The binder covered a patch of an acyl-CoA thioesterase from Actinomycetes where an exposed β-strand edge lies beside a helix. The strand offered backbone hydrogen bonds and both acidic and nonpolar side chains, while the helix presented a largely hydrophobic face.

Target sequence: MNGRSPSASSDHSTYDVPLEVRWWDQDLLGHVNHVMIVGYLAEARTRWLHRDAVAQGVDAFAHPRIVVRLEIDYVSGVTAGRPLIVTMHGTRIGGGSFTVAYRGHQDGVTAFRASTVLVPTSGDGSTRKVSAQERDYLAGFAAASAAVAG

Starting binder, a 68-residue miniprotein: DKLRIVLGPDPDDPNRVLVIVIVETRRPLTPAERESYRQLGLEMAAVVFPDLADNVDVEVINIVDPNN

Co-folded model of the target and the binder:
């Protein structure tokens, strides 16, 4: 255990957020429309970082992040009546940005994969570098160690 | 059909959003289908970058694979 650091390439922890899919989120074809999926990504990420990480003392996440890139692969339709789990982890932590990867799944079947590149902000709304606090927290979700995932 | 959408500010013009809608189909998209995907790209940009929603460039790339 001593001296072992999490590694994004060999082990990783993930953060799961269960979301309720309301039947009125669906279009007339019985699936959640593609634009609504963006809302699910934002809700899951906000619950993880803004709420839960802040509650664990990572105060830097209390300020919003700016999305500067979004990629989504739509694999299958999302439907109401079954839980949607959004599984997240960090895939890259740079000096000025970090990337969150998402997998949305229902009953073990992947519905979508996504990534967002995010830039932190300060209390005055200006952009800033990724803080040591943010980096250390996200490293526990880019490295495979269940003991770190709090 | 496989669908991937990529959105971000234009690196050469930070007041513009570039959207790439990549759709893989067995047959070529009709003009109406291509327009529907373009509109989806515009809607996506309006949600993700609401302050830049009037300055969006959407490219629809159709990859045709008859064996898919």
């Amino acid at each position: 255990m001593n001296g072992r650091s999490p590694s994004a390439s060999s082990d990783h922890s993930t953060y799961d957020v269960p979301l309720e899919v309301r039947w009125w989120d669906q279009d007339l074809l019985g699936h959640v429309n593609h634009v609504m999926i963006v809302g699910y990504l934002a809700e899951a990420r906000t619950r993880w970082l803004h709420r839960d990480a802040v509650a664990q003392g990572v105060d830097a996440f209390a300020h919003p992040r700016i999305v500067v890139r979004l990629e989504i692969d739509y694999v299958s339709g999302v439907t109401a009546g079954r839980p949607l789990i959004v599984t997240m982890h960090g895939t890259r932590i740079g000096g000025g940005s970090f990337t969150v990867a998402y997998r949305g799944h229902q009953d073990g079947v992947t519905a979508f994969r996504a990534s967002t590149v995010l830039v932190p902000t300060s209390g005055d709304g200006s952009t800033r570098k990724v803080s040591a606090q943010e980096r250390d927290y996200l490293a526990g979700f880019a490295a495979a160690s269940a003991a770190v995932a709090g | 059909d496989k669908l991937r959408i990529v959105l971000g500010p234009d690196p050469d013009d930070p007041n513009r959003v570039l959207v790439i809608v990549i759709v893989e189909t067995r047959r070529p998209l009709t003009p109406a289908e291509r327009e529907s995907y373009r509109q989806l790209g515009l809607e996506m940009a309006a949600v993700v970058f609401p302050d830049l929603a009037d300055n969006v460039d959407v490219e629809v790339i159709n990859i045709v694979d008859p064996n898919n």

The binder's first strand paired with the target's edge, from Leu70 to Tyr74, and its first helix lay over target His34, Val35, Val38 and Val67. All structures here were computed, and each reported effect reflects how a model rated the predicted interface, with nothing measured. Every design was made from, and compared with, the best so far, called the incumbent.

## Design 1: position 5

The substitution p.Ile5Tyr replaced a binder strand residue that touched target Tyr74 and shared a backbone hydrogen bond with target Ile72. It was predicted to diminish binding greatly. Tyr5 kept both interactions and added side-chain contact with Ile72, but binder Leu40 lost target His34 and binder Val47 lost target Val38. The larger ring may have wedged the binder's helix away from the target.

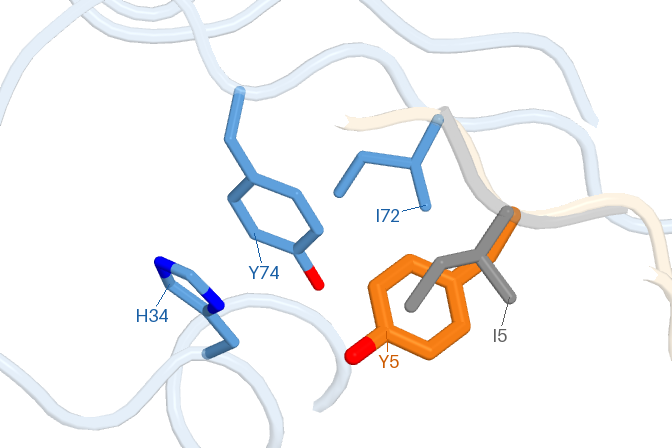
The site of p.Ile5Tyr, with the old side chain in gray, the new in orange, and target His34, Ile72 and Tyr74 in blue. Each close-up shows one of several predicted models, with close polar atoms joined by dashes; the description keeps to bonds found in a majority of the models.

## Design 2: position 49

In the loop after the binder's helix, p.Phe49Ile removed a ring that rested against target Val68. The change was expected to enhance affinity, and this design became the incumbent. Ile49 still met Val68, and binder Val48 gained target Leu70. Meanwhile, binder Leu7, Pro9 and Val47 drew back from side-chain contact with target Leu70, Val68 and Val38, respectively. A smaller hydrophobic residue perhaps let the end of the helix settle more comfortably.

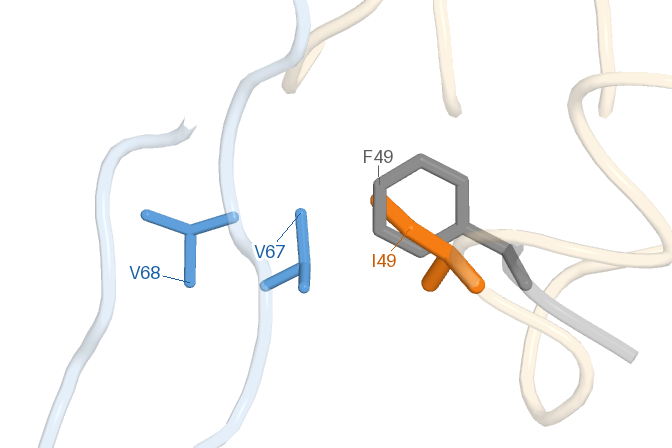
The p.Phe49Ile site with target Val67 and Val68.

## Design 3: position 48

Binder Val48, nestled against target Val67 and Leu70, was lengthened by p.Val48Leu. By the model, this design was less likely to bind, and it was set aside. Leu48 kept both partners and reached target Val38, but binder Met44 lost its own contact there. The extra carbon seemed to displace a neighbor in a space already filled.

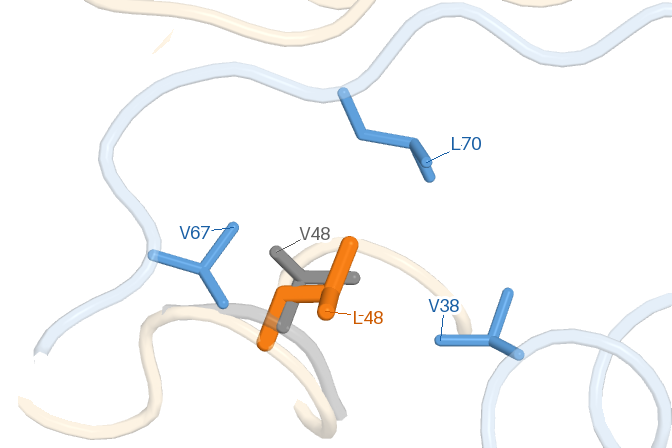
The p.Val48Leu site with target Val38, Val67 and Leu70.

## Design 4: positions 3 and 7

Two binder strand leucines changed in p.Leu3Gly + p.Leu7Asp. Leu3 had touched target His34 and Tyr74 and hydrogen-bonded to the Tyr74 backbone, while Leu7 had bonded to the backbone of target Leu70. The pair was predicted to be strongly deleterious. No reliable binding arrangement emerged. Glycine removes a hydrophobic side chain, and both glycine and aspartate are poor strand formers, so either could have loosened the pairing.

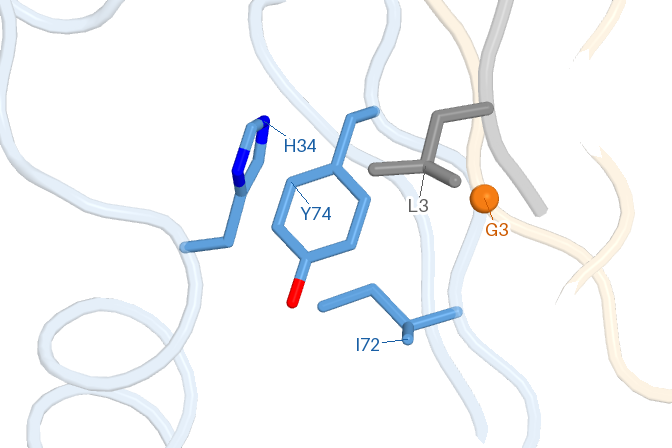
The p.Leu3Gly site, laid onto the incumbent's pose, with target His34, Ile72 and Tyr74.

## Design 5: positions 44 and 49

In p.Met44Tyr + p.Ile49Asn, the binder gave up a methionine lying on target Val35 and Val38 and an isoleucine touching target Val68. Predicted affinity was sharply reduced, and the model could not place the binder with confidence. A rigid ring might have crowded the helical valines, or a polar amide might have suited Val68 poorly; the effects could not be separated.

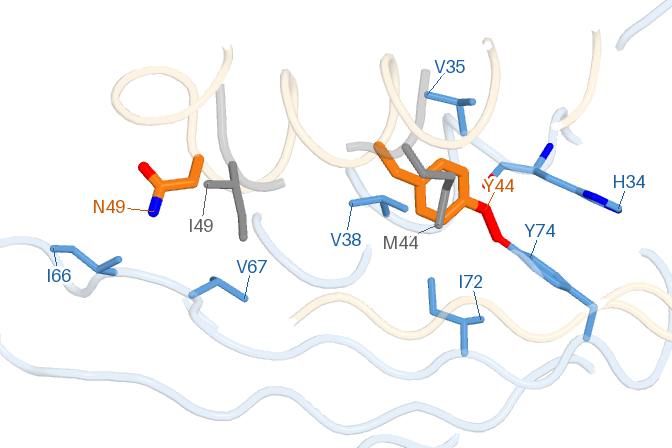
The p.Met44Tyr + p.Ile49Asn sites, with target residues including Val35, Val38 and Val67.

## Design 6: positions 4, 5 and 6

The combination p.Arg4Ile + p.Ile5Arg + p.Val6Thr rewrote the middle of the binder's strand. Arg4 had formed salt bridges with target Glu71 and Asp73, Ile5 had engaged target Ile72 and Tyr74, and Val6 had leaned on target Glu71. The model made binding far less likely and left the pose uncertain. Side chains alternate faces along a strand, so the arginine had probably moved from the acidic face to the hydrophobic one.

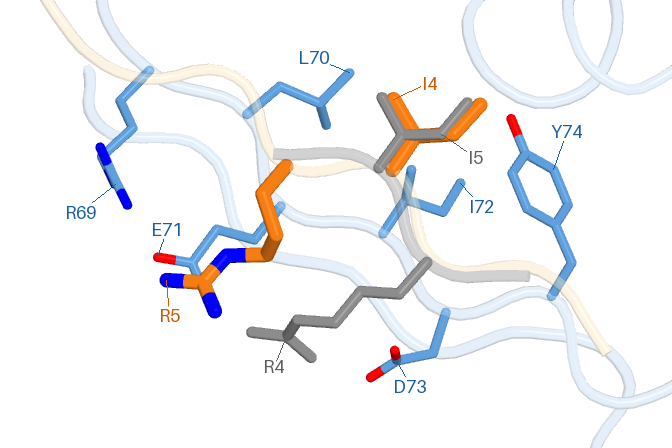
The p.Arg4Ile and p.Ile5Arg sites, laid onto the incumbent's pose, with target Arg69 through Tyr74.

## Design 7: positions 4 and 5

With p.Arg4His + p.Ile5Tyr, the binder changed both its salt-bridge partner for target Glu71 and Asp73 and the residue beside target Ile72 and Tyr74. A large loss of affinity was expected. The binder had no well-defined placement. Histidine is shorter than arginine and mostly uncharged at neutral pH, but Tyr5 had already fared badly alone, so histidine's share was unclear.

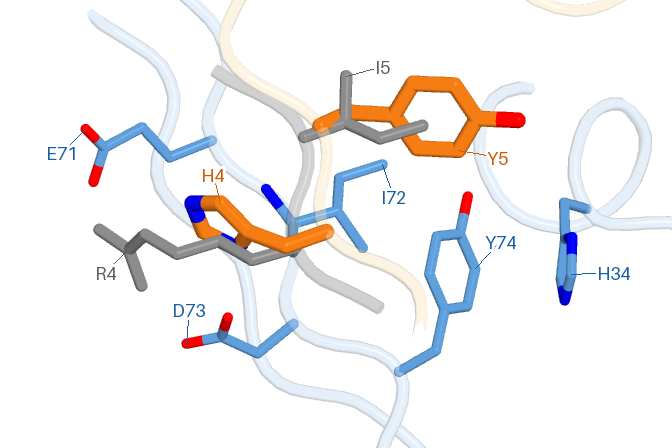
The p.Arg4His + p.Ile5Tyr sites with target His34 and Glu71 through Tyr74.

## Design 8: positions 7, 43 and 48

The substitutions p.Leu7Lys + p.Glu43Leu + p.Val48Ile spanned the binder's strand and helix. Leu7 had paired with the backbone of target Leu70, Glu43 had grazed target Val35, and Val48 had contacted target Val67 and Leu70. Together they were predicted to be highly deleterious, and no trustworthy complex was obtained. A charge near Leu70 or added bulk at position 48 could have been responsible.

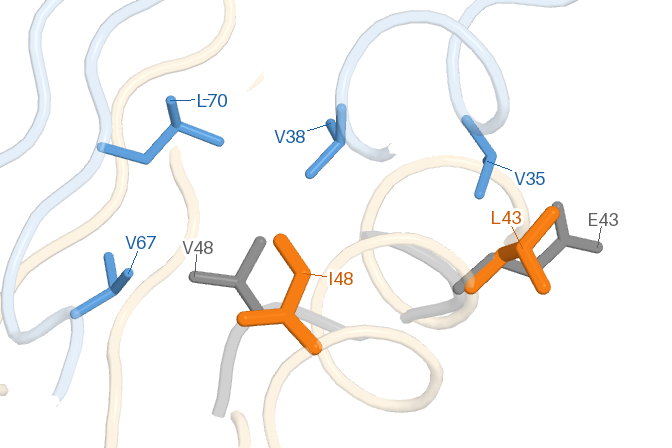
The p.Val48Ile and p.Glu43Leu sites, laid onto the incumbent's pose, with target Val35, Val38, Val67 and Leu70.

## Design 9: positions 66 and 67

Near the binder's C-terminus, p.Pro66Asp + p.Asn67Asp altered loop residues that had no persistent contact with the target. This was predicted to diminish binding markedly. Neither aspartate made a lasting contact either, so the interface offered no explanation for the result.

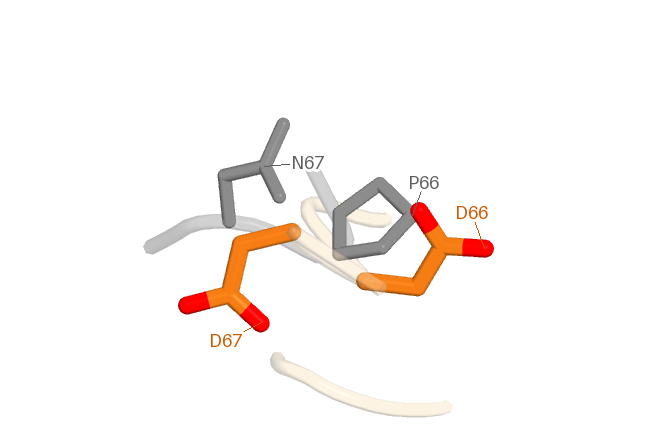
The p.Pro66Asp + p.Asn67Asp sites, with no target residue near enough to be drawn.

## Design 10: positions 3 and 4

The pair p.Leu3Ile + p.Arg4Glu replaced the binder leucine against target His34 and Tyr74 and the arginine bridging target Glu71 and Asp73. The design was much less likely to bind, by the model, which found no dependable pose. Repulsion between the new glutamate and the target's carboxylates was a plausible cause, although the isoleucine may have contributed.

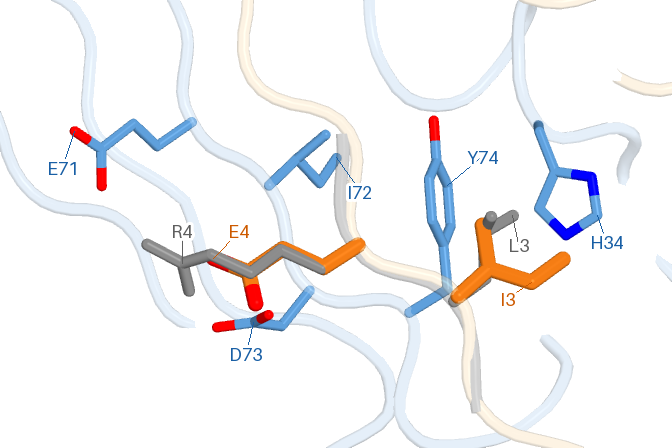
The p.Leu3Ile + p.Arg4Glu sites, laid onto the incumbent's pose, with target His34 and Glu71 through Tyr74.

## Design 11: positions 4 and 6

Binder Arg4, paired with target Glu71 and Asp73, and binder Val6, resting on Glu71, changed in p.Arg4Asn + p.Val6Met. The substitutions were expected to reduce affinity severely, and the docking became unreliable. Asparagine cannot form salt bridges, and methionine lacks the β-branching that favors a strand; either loss might have mattered.

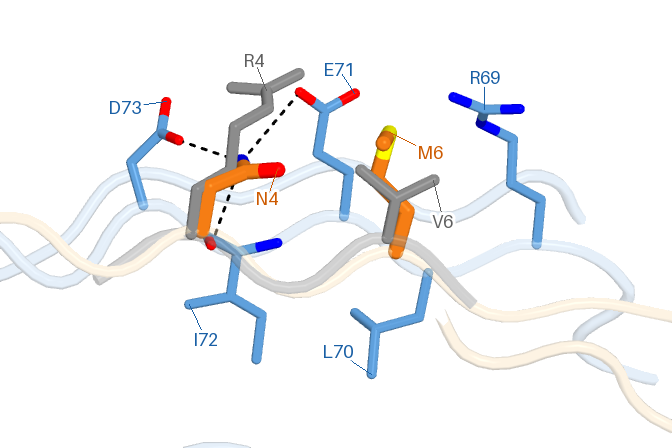
The p.Arg4Asn + p.Val6Met sites with target Arg69 through Asp73.

## Design 12: position 6

On its own, p.Val6Tyr put a ring where binder valine had lain against target Glu71. The predicted effect was strongly deleterious. Tyr6 still touched Glu71, so the contacts did not account for the drop. A compact side chain may simply have fitted this face of the paired strands better.

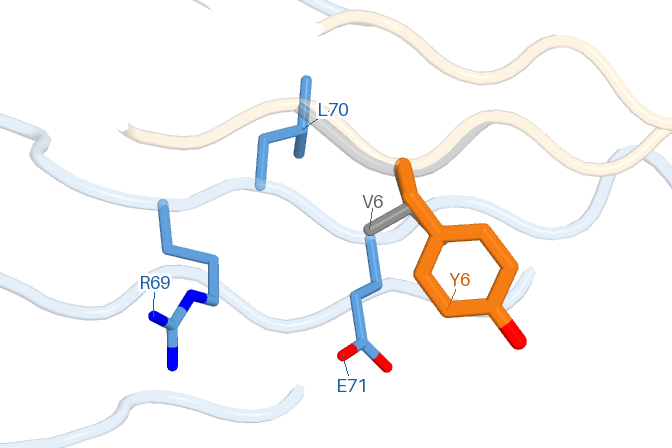
The p.Val6Tyr site with target Arg69, Leu70 and Glu71.

## Design 13: positions 3, 5 and 43

In p.Leu3Lys + p.Ile5Glu + p.Glu43Leu, charges replaced binder Leu3 and Ile5, which had flanked target Tyr74, and leucine replaced the glutamate skimming target Val35. Modelled binding was greatly diminished, with no convincing arrangement of the two chains. Burying charges on the strand's hydrophobic face would be costly, which could explain the result, though no substitution was isolated.

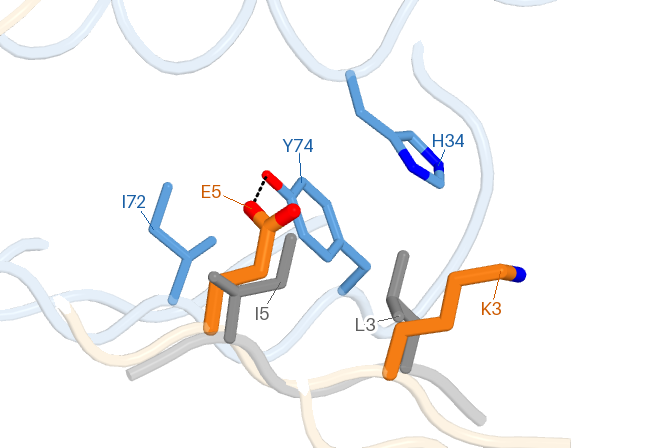
The p.Leu3Lys and p.Ile5Glu sites with target His34, Ile72 and Tyr74.

## Design 14: positions 3, 6 and 7

The set p.Leu3Tyr + p.Val6His + p.Leu7Val changed binder residues that had met target His34 and Tyr74, Glu71, and the Leu70 backbone, respectively. By the model, binding became far less likely. The binder's position was unresolved. Rings at positions 3 and 6 may have been too bulky, but the shorter residue at position 7 could not be excluded as a cause.

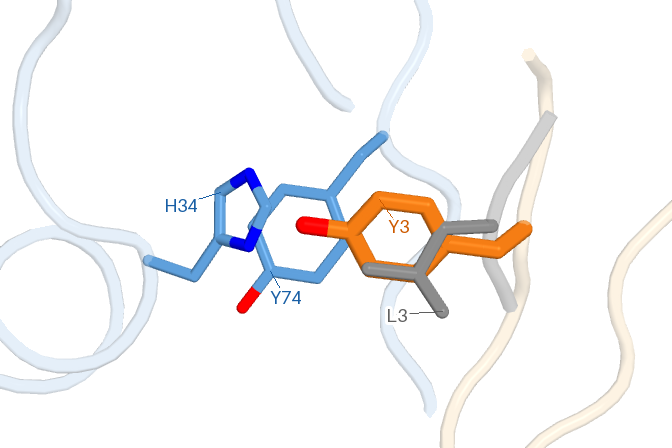
The p.Leu3Tyr site with target His34 and Tyr74.

## Design 15: position 43

The binder helix substitution p.Glu43Met removed a charge that only brushed target Val35. It was predicted to be neutral, and the incumbent stayed. Met43 approached Val35 just as lightly, suggesting that this position lay too near the rim for a hydrophobic side chain to gain much.

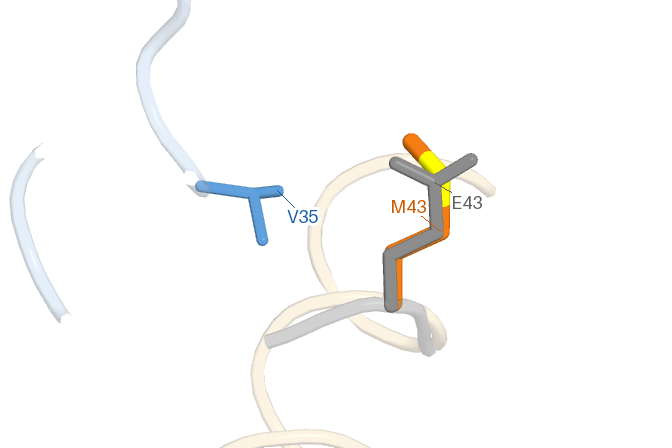
The p.Glu43Met site with target Val35.

## Design 16: position 48

With p.Val48Met, a long, flexible side chain replaced the binder valine against target Val67 and Leu70. This was expected to reduce affinity substantially. Met48 retained those contacts and extended to target Val38, as leucine had. Both results suggested that the site suited a short side chain, and that reaching farther did not mean fitting better.

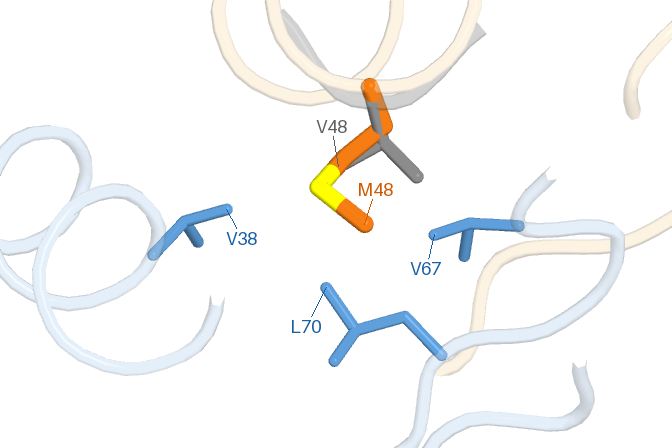
The p.Val48Met site with target Val38, Val67 and Leu70.

## Design 17: positions 9 and 15

The pair p.Pro9Leu + p.Asn15Asp changed a binder strand proline in marginal contact with target Val68 and a loop asparagine with no stable target partner. The design was predicted to boost binding and became the incumbent. Leu9 lay against Val68 and formed a backbone hydrogen bond with it, while Asp15 stayed clear of the target. Unlike proline, leucine has a backbone NH and fits readily into a strand, so it may have extended the pairing, though it was not tried alone.

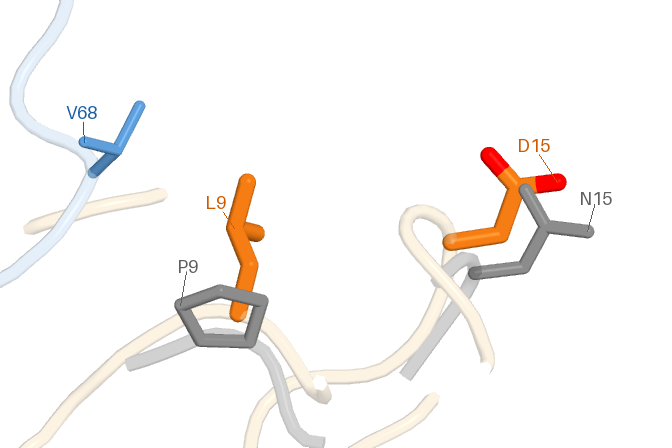
The p.Pro9Leu + p.Asn15Asp sites with target Val68.

## Design 18: positions 14, 22 and 44

The substitutions p.Pro14Leu + p.Ile22Lys + p.Met44Ile altered a binder loop residue and a second-strand residue, neither in regular contact with the target, and the methionine over target Val35 and Val38. The combination was predicted to be beneficial and replaced the incumbent. Ile44 kept both valines, binder Val47 lost target Val35, and Leu14 and Lys22 made no steady contacts. The more rigid isoleucine perhaps fitted the valines at a lower entropic cost, but the other two could have acted through the binder's fold.

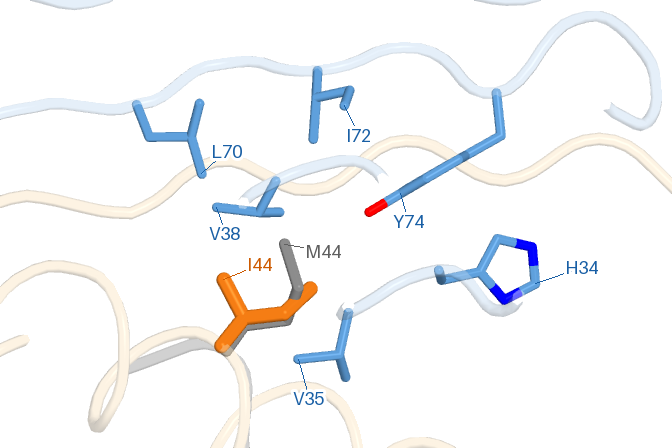
The p.Met44Ile site, with target residues including His34, Val35 and Val38.

## The resulting binder

Design 18 was the best overall. It carried p.Pro9Leu + p.Pro14Leu + p.Asn15Asp + p.Ile22Lys + p.Met44Ile + p.Phe49Ile and was, by the model, far more likely to bind than the starting design.

Final sequence: DKLRIVLGLDPDDLDRVLVIVKVETRRPLTPAERESYRQLGLEIAAVVIPDLADNVDVEVINIVDPNN

Its interface was confidently predicted. Binder Leu9 still touched target Val68, and binder Glu43 now rested on target Val35. The Leu9 hydrogen bond and the contact made by Ile49 were no longer among the clear interactions.

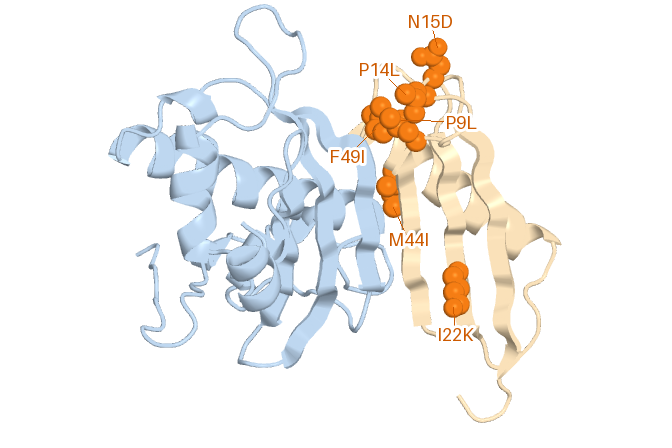
The whole final complex, with the target in pale blue, the binder in pale orange, and side chains that differ from the start as orange spheres.

## What the target wanted

The predictions favored a binder strand hydrogen-bonded through positions 3, 5 and 7 to the backbone of target Tyr74, Ile72 and Leu70. One face was aliphatic, with binder Leu3 against target His34 and Tyr74, Ile5 against Tyr74, and Leu9 against Val68. The other face offered binder Arg4 to target Glu71 and Asp73, beside a compact Val6. Every design lacking Arg4 fared far worse, though each carried other substitutions too.

From the binder's helix, the predictions favored aliphatic residues of modest size: Leu40 at target His34, Ile44 at target Val35 and Val38, and Val48 at target Val67. Isoleucine was preferred to phenylalanine at position 49, while position 43 accepted glutamate or methionine.

The clearest things to avoid were tyrosine at position 5 or 6 and a longer side chain at 48. Combined substitutions also argued against charges on the strand's hydrophobic face and, for unknown reasons, paired aspartates at binder positions 66 and 67.